Student: What is the target, and where does the binder sit on it?

Tutor: It is a bacterial DUF3224 domain-containing protein. The site lies mostly on its beta strands, which offer hydrophobic side chains and polar backbone groups, with a few loop residues alongside.

Student: The target sequence is: MHAHATGSFSISMTPATAPQRAGRTSLGRVLLEKVYAGDLVATAKGEMLNAVTDTQGAAGYVAMEAITGVLEGREGSFVAQHAGTMADGRQQLTIVIVPHSGTGQLTGISGTLAIRIENGQHFYDIDYSLPE

The starting nanobody is: QLQLVESGGGLVQPGGSLRLSCEASGFIFGPDTMGWYRQAPGKQRELVAFITSDGSTNYADSVKGRFTISRDNAKNTVYLQMNSLRPEDTAIYYCAKFVRLDSGSFSVLKQYWGKGTPVTVSS

Predicted structure:
């Protein structure tokens, strides 16, 4: 089956280590905690590696987050993988559900996520598939 | 550019108290979190406490009940009151400020760190 889920989330980002410099770029490991609301009612824990350059608006990151809760009435967990860059007022962000990471009623879940940040509020869209 | 300057470290006997201060110069507006990390010789840097801009706090289990973090937003300063100090609290204490940079569809965390202030609890 194919479905679409929407909602919002809060996020806490805490550095795990002091940043390292690579020329004009700061590299950091960041701990993530999220609380999802809406069609997905869940908590998440994850880690980000980010690269923040000295050029305003130019950065990149990768992350993994483990999401546990209820997606449109189905209880379980799954892992989302992030990879993104931004520069020159443009962004590229890909978030995919890691294959075979689903548990419980979310076993076999696949799909993608998108994030929108509007007025400091974080919104998500999930396009997902389940075997049944 | 934002700089963080720690003060208040030093040598203290077990059971004693110290108050660390960290003043940020070159203020950057935005949602931020300030905190204290420590690094003992031969160990990795670890969280001690952080405080968000709205005043929410978080403490490492090893310091709960003994340490208190607070902030004065008007002075762009964070404090760490350390009571009932133990030899295992001996470390270099680093102030940190974390500024979330949001852009349309993703966020990154820009980190600022002080040079550290040493704390020695005599054994």
């Amino acid at each position: 089956m194919h479905a679409h889920a929407t909602g919002s989330f809060s996020i806490s980002m805490t550095p795990a280590t002091a940043p390292q410099r690579a020329g004009r770029t700061s590299l950091g490991r960041v701990l993530l905690e999220k609380v999802y609301a809406g069609d997905l009612v869940a908590t998440a824990k994850g880690e980000m590696l980010n690269a923040v350059t000295d050029t305003q608006g130019a950065a990149g990151y990768v992350a993994m987050e483990a999401i546990t809760g209820v997606l449109e009435g189905r209880e379980g967990s799954f892992v989302a993988q992030h990879a993104g860059t931004m520069a020159d007022g443009r962004q590229q962000l890909t978030i995919v559900i890691v294959p075979h990471s689903g548990t419980g009623q979310l076993t076999g879940i696949s799909g993608t996520l998108a994030i929108r940040i509007e007025n400091g509020q974080h919104f998500y869209d999930i396009d997902y598939s389940l075997p049944e | 550019q934002l700089q963080l300057v720690e003060s208040g470290g030093g040598l203290v006997q077990p059971g004693g108290s110290l108050r660390l201060s960290c003043e940020a110069s070159g203020f950057i507006f935005g949602p931020d979190t300030m905190g204290w990390y420590r690094q003992a010789p031969g160990k990795q840097r670890e969280l001690v406490a952080f405080i968000t801009s709205d005043g929410s706090t978080n403490y490492a289990d090893s310091v709960k009940g003994r340490f208190t973090i607070s902030r004065d937003n008007a002075k762009n300063t964070v404090y760490l009151q350390m009571n009932s100090l133990r030899p295992e609290d001996t470390a270099i204490y680093y102030c940190a400020k974390f500024v979330r940079l949001d852009s349309g569809s993703f966020s990154v965390l820009k980190q600022y760190w002080g040079k550290g202030t040493p704390v020695t609890v005599s054994s």

How should I read the results?

Tutor: All structures and binding effects here are predicted by computation, not measured. Numbering runs sequentially along each chain, without an antibody scheme. The binder's third recognition loop, CDR3, supplies most contacts. Each variant is built on and compared with the baseline, the best design so far.

Student: What happens with Phe106 to Trp, in CDR3?

Tutor: The modelled interface deteriorates, so Phe stays. It rests against the target's Tyr61, Gly84, Thr85, Met86 and Leu93. Trp keeps those neighbours, adds Gly60 and hydrogen-bonds to the Gln92 backbone. These contacts don't explain the loss, though the larger ring may fit less comfortably.

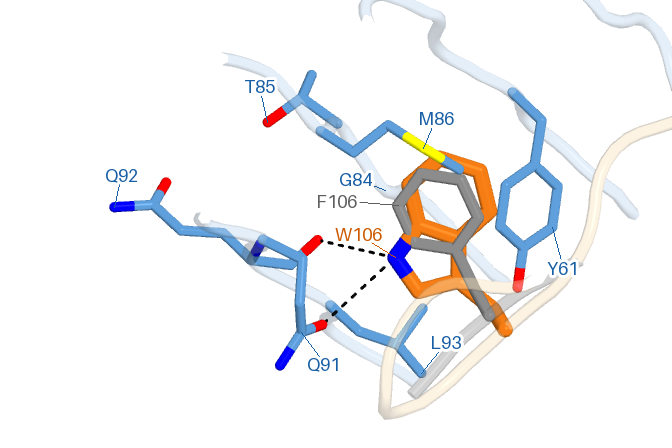
Phe106 to Trp, with the old side chain gray, the new one orange, and target residues including Tyr61, Gln92 and Leu93 blue. Throughout, dashed lines are the polar contacts of just the one model drawn; the text counts only contacts that most of the models share.

Student: And Leu101 to Met, in the same loop?

Tutor: The modelled interface is essentially unchanged, and Leu remains. Leu only grazes the target's Val52, while Met brushes Val52, Gly57 and Met86. Neither seems buried enough to matter.

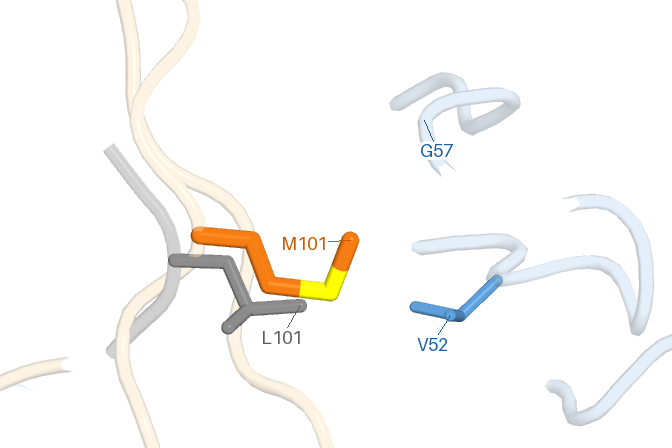
Leu101 to Met beside target Val52 and Gly57.

Student: What about two CDR3 mutations together, Phe98 to Met and Leu109 to Trp?

Tutor: With this pair the modelled interface deteriorates, and neither is kept. Phe98 lies against the target's Pro15. Leu109 nestles among target Met13, Thr14, Pro15 and Val30, and its backbone hydrogen-bonds to Asn50. The variant cannot be placed reliably. Trp may be too bulky, or Met a poor substitute for a ring against proline, but the effects are inseparable.

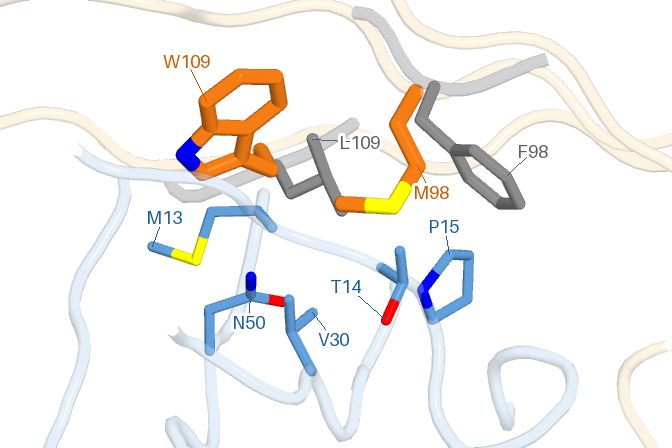
Leu109 to Trp and Phe98 to Met, with target Met13, Pro15 and Val30.

Student: How does Phe106 to Arg fare?

Tutor: The modelled interface deteriorates sharply, so the baseline stands. No dependable binding geometry emerges. Phe occupies a largely nonpolar patch around the target's Tyr61, Met86 and Leu93, where burying a positive charge is probably costly.

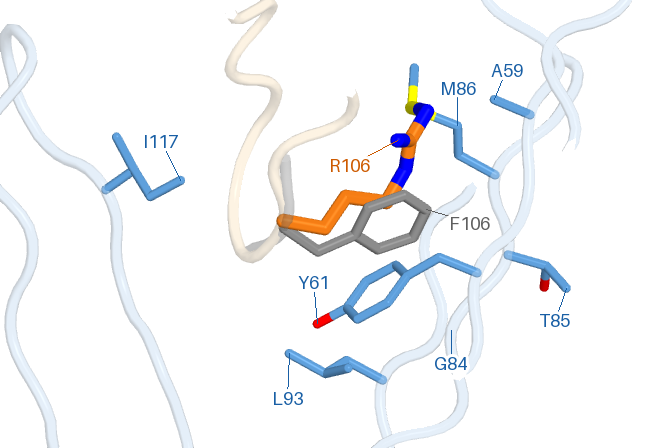
Phe106 to Arg among target Tyr61, Met86 and Leu93.

Student: Suppose we combine Phe106 to Leu with Leu109 to Tyr?

Tutor: There is a large deterioration in the modelled interface, and both are dropped. The new contacts are too uncertain to describe. Leu may cover less of the target's Tyr61 patch, and Tyr may crowd its Met13 and Val30, but neither can be blamed alone.

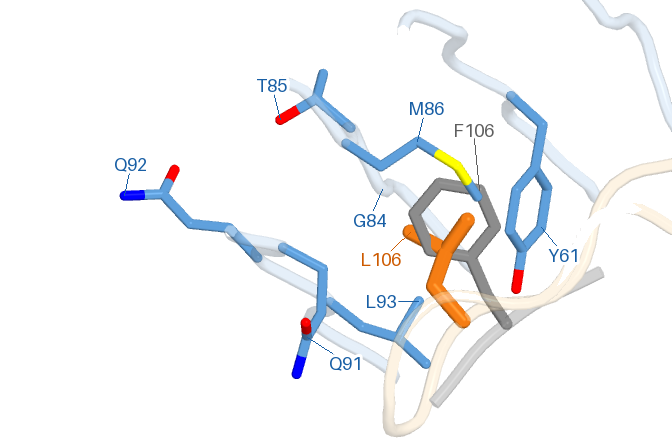
Phe106 to Leu, with target Tyr61, Met86 and Leu93.

Student: What does Ser107 to Tyr do in CDR3?

Tutor: It leaves the modelled interface about level, so Ser is retained. Ser only skims the target, whereas Tyr presses against its Ile11, Met13, Met48 and Ile115 and hydrogen-bonds to Lys34. Other binder residues gain contacts too, although Phe106 loses target Leu93. Touching more surface need not strengthen predicted binding.

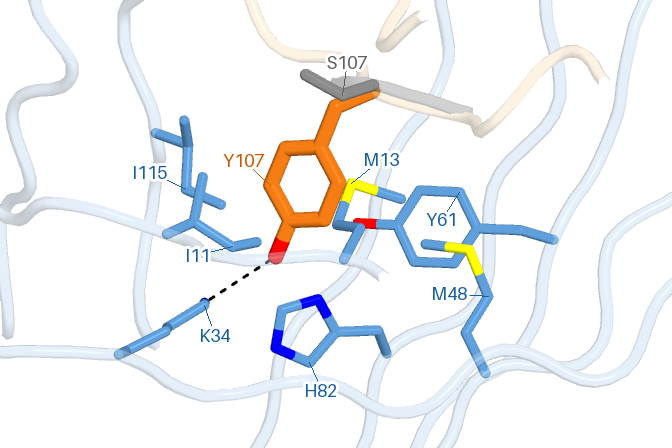
Ser107 to Tyr near target Ile11, Met13, Lys34, Met48 and Ile115.

Student: And Asp102 to Phe with Leu109 to Arg, both in CDR3?

Tutor: The modelled interface deteriorates severely, and the pair is discarded. In the baseline, Asp102 touches the target's Ile117, and Leu109 its Met13 and Val30. The variant has no trustworthy placement. A charge among those hydrophobic side chains is a plausible cause, though Phe102 could contribute.

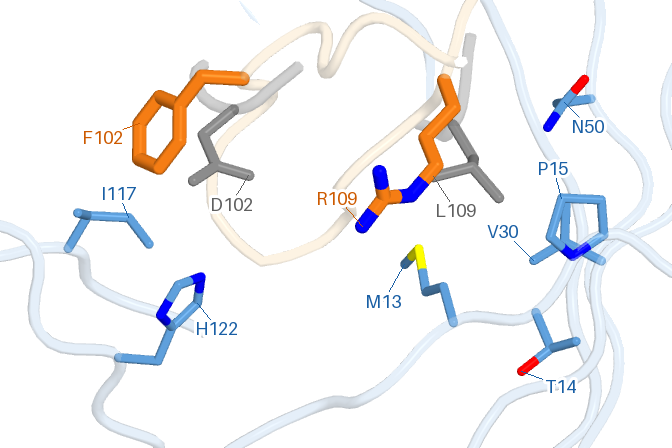
Leu109 to Arg and Asp102 to Phe, with target Met13, Val30, Ile117 and His122.

Student: What about Asp102 to Glu?

Tutor: The modelled interface improves, making this the new baseline. Glu preserves the contact with the target's Ile117 and adds a hydrogen bond to His122. The charge is the same, so the extra methylene probably helps by extending the carboxylate's reach.

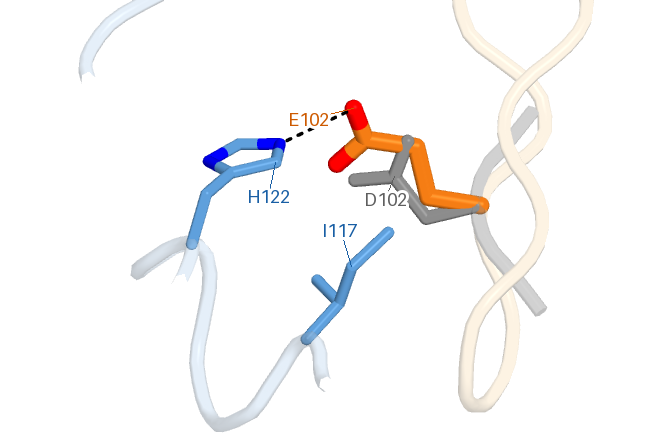
Asp102 to Glu beside target Ile117 and His122.

Student: How about Thr33 to Ile in CDR1, with Gly104 to Ala in CDR3?

Tutor: Together they improve the modelled interface, and both join the baseline. Thr33 has no consistent partner, whereas Ile reaches the target's Thr14 and Pro15 with its larger nonpolar surface. Ala104 retains glycine's backbone-to-backbone hydrogen bond with target Ile117. Other contacts shift, and Glu102 loses its bond to target His122. The new packing may help, but this variant cannot divide the credit.

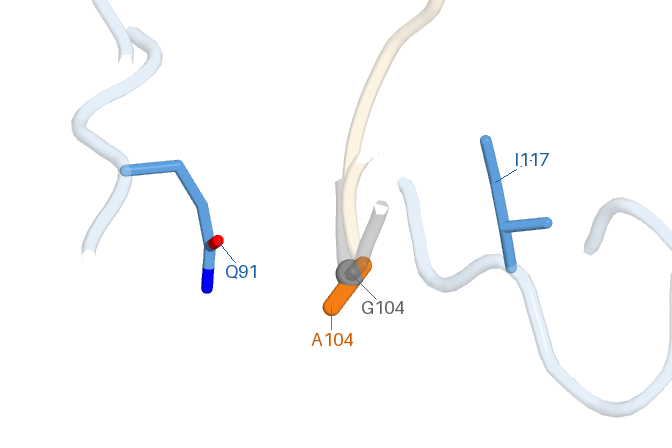
Gly104 to Ala, with target Gln91 and Ile117.

Student: What follows from Gln111 to Asp, in CDR3?

Tutor: The modelled interface improves, and Asp is carried forward. Gln leans on the target's Pro19 and Ser26. Asp keeps Pro19 and hydrogen-bonds to Ser26, suggesting that a short carboxylate suits this polar partner. The binder's Arg45, Phe98 and Val108 also gain contacts with target Ala18, Pro19 and Met48, respectively.

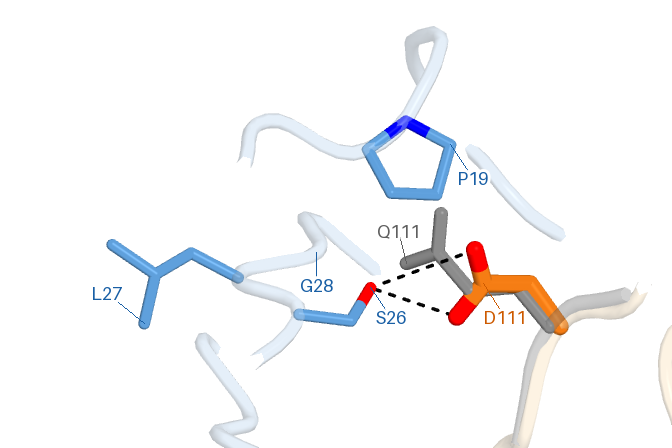
Gln111 to Asp near target Pro19 and Ser26.

Student: And Phe50 to Tyr, in CDR2?

Tutor: The modelled interface holds steady, so Phe stays. Either ring lies against the target's Thr14, and the added hydroxyl finds no evident partner.

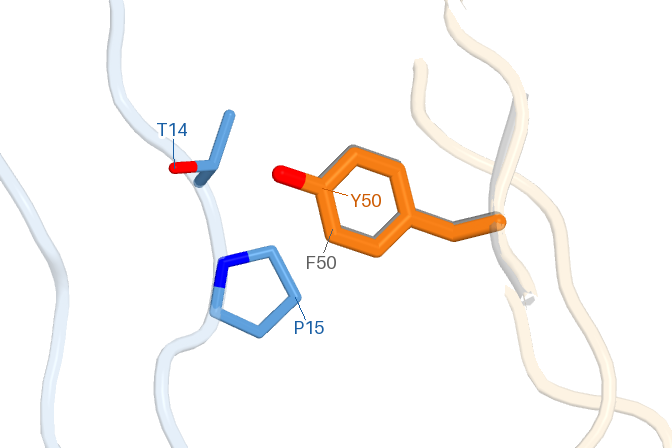
Phe50 to Tyr beside target Thr14 and Pro15.

Student: What happens with Phe106 to Gln?

Tutor: Little changes in the quality of the modelled interface, and the baseline keeps Phe. Gln still touches the target's Tyr61, Gly84 and Leu93, loses Met86, and hydrogen-bonds to the backbones of Thr85 and Gln92. Those bonds, with others gained nearby, may offset the lost ring. Considering Trp and Arg on the earlier baseline, moderate size and neutrality seem more important here than aromaticity.

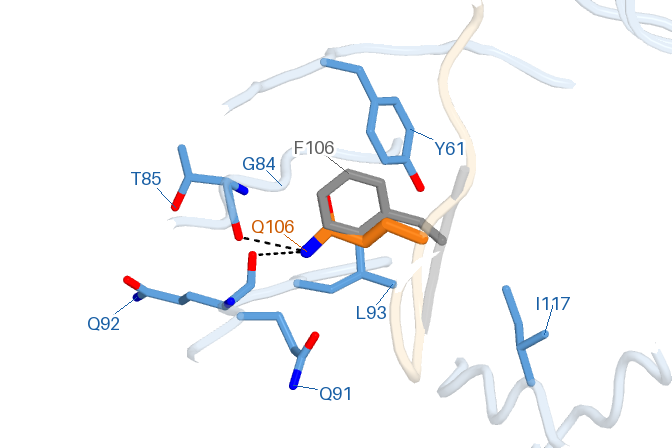
Phe106 to Gln among target Tyr61, Thr85, Gln92 and Leu93.

Student: How do Ser103 to Leu and Ala104 to Gly fare together in CDR3?

Tutor: The modelled interface comes out much the same, and neither is adopted. Ser103 contacts the target's Met86 and Gln91, while Leu contacts Gly57, Ala59 and Met86. Position 104 loses its backbone bond to target Ile117, so gains and losses may cancel. Glycine makes that bond in the starting design, so it is not inherently unable to.

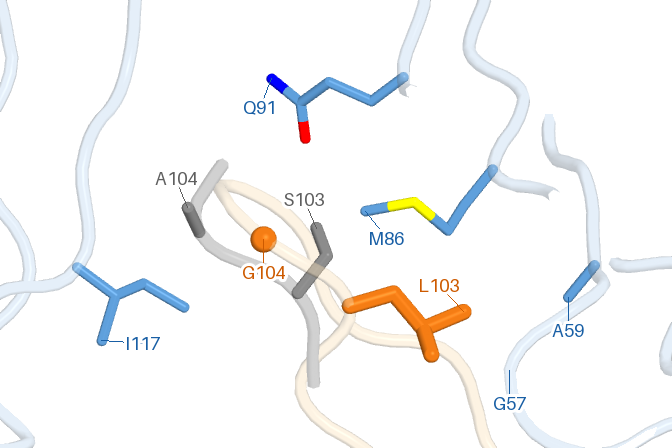
Ser103 to Leu and Ala104 to Gly, with target Gly57, Ala59, Met86, Gln91 and Ile117.

Student: What about Leu109 to Ala?

Tutor: The modelled interface deteriorates greatly, so Leu remains. The backbone bond to the target's Asn50 survives, but packing against Met13, Thr14 and Val30 disappears. The binder's Asp111 also loses its bond to target Ser26. This mutation isolates position 109, and suggests that leucine's hydrophobic bulk anchors this stretch of the loop.

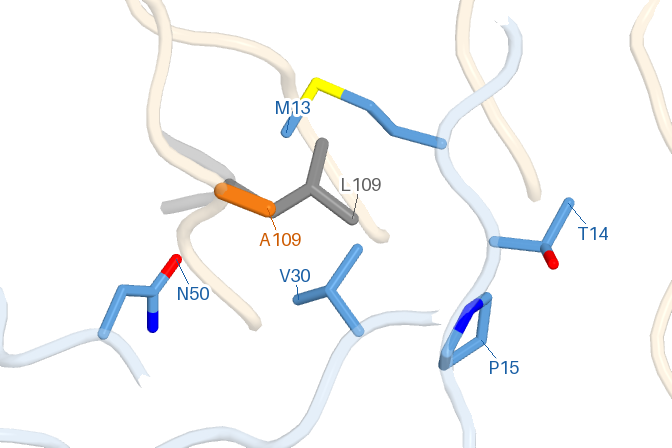
Leu109 to Ala, with target Met13, Thr14, Val30 and Asn50.

Student: And Ser105 to Ile, in CDR3?

Tutor: The modelled interface is about as good as before, and Ser stays. In this baseline Ser makes only glancing contacts, whereas Ile settles against the target's Gln91, Gln92 and Leu93. Hydrogen bonds appear nearby, while Ser103 loses target Met86. The contacts don't clearly explain the lack of benefit.

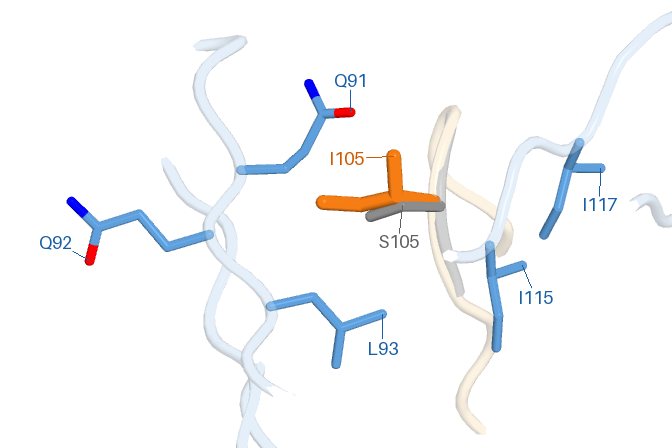
Ser105 to Ile near target Gln91, Gln92 and Leu93.

Student: What does Ile33 to Arg do?

Tutor: Here the modelled interface deteriorates, and Ile is retained. Ile rests on the target's Thr14. Arg touches Thr14 and Pro15 and hydrogen-bonds to Thr14 and the Met13 backbone, while the binder's Leu109 trades Thr14 for Pro15. Perhaps the new bonds fail to repay the cost of stripping water from a charged group.

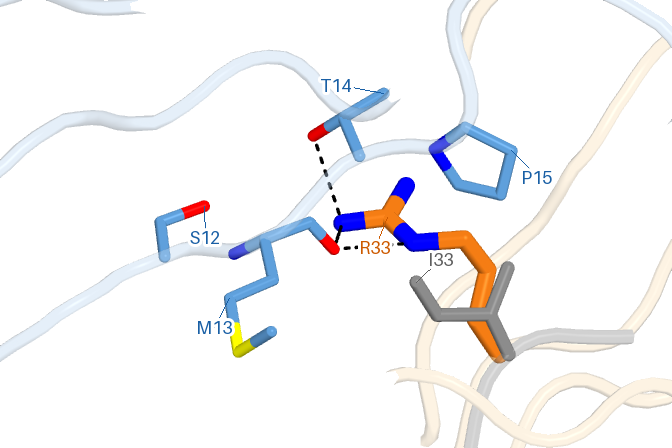
Ile33 to Arg beside target Met13, Thr14 and Pro15.

Student: Which design comes out best overall?

Tutor: The one carrying Thr33 to Ile, Asp102 to Glu, Gly104 to Ala and Gln111 to Asp. Its modelled interface improves greatly on the start and is predicted with confidence.

Its sequence is: QLQLVESGGGLVQPGGSLRLSCEASGFIFGPDIMGWYRQAPGKQRELVAFITSDGSTNYADSVKGRFTISRDNAKNTVYLQMNSLRPEDTAIYYCAKFVRLESASFSVLKDYWGKGTPVTVSS

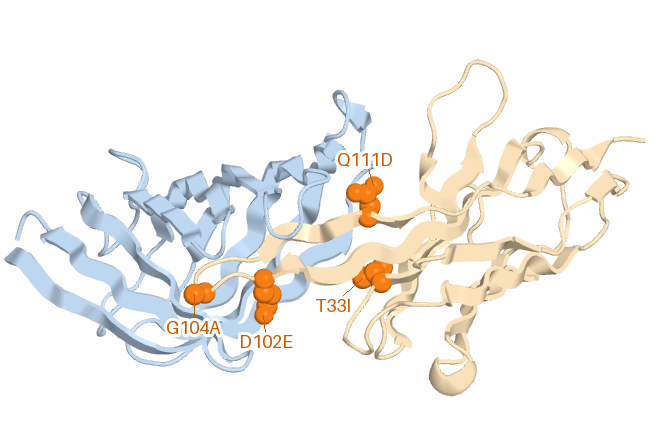
The whole final complex, with the target pale blue, the binder pale orange, and side chains that differ from the start as orange spheres.

Student: So what does this target want from a binder?

Tutor: The predictions favor a CDR3 that lays hydrophobic side chains across the strands. Leu109 covers the target's Met13, Thr14 and Val30. Position 106 suits a neutral, moderately sized residue, Phe or Gln, against target Tyr61 and Leu93. Val108 adds packing around target Met48 and Val52, and Phe98 on Pro15 and Pro19, though neither is varied alone. The backbones at 104 and 109 bond to target Ile117 and Asn50.

Around that core, they favor Asp111 facing target Ser26, Ile33 on target Thr14 in combination with Ala104, and Glu at 102, although its bond to target His122 is absent from the final model. They disfavor Ala at 109, Trp or Arg at 106, and Arg at 33. Bulky or charged residues at 109 also look risky, though they appear only in paired mutations. Larger side chains at 105 or 107 add contacts without a clear predicted gain.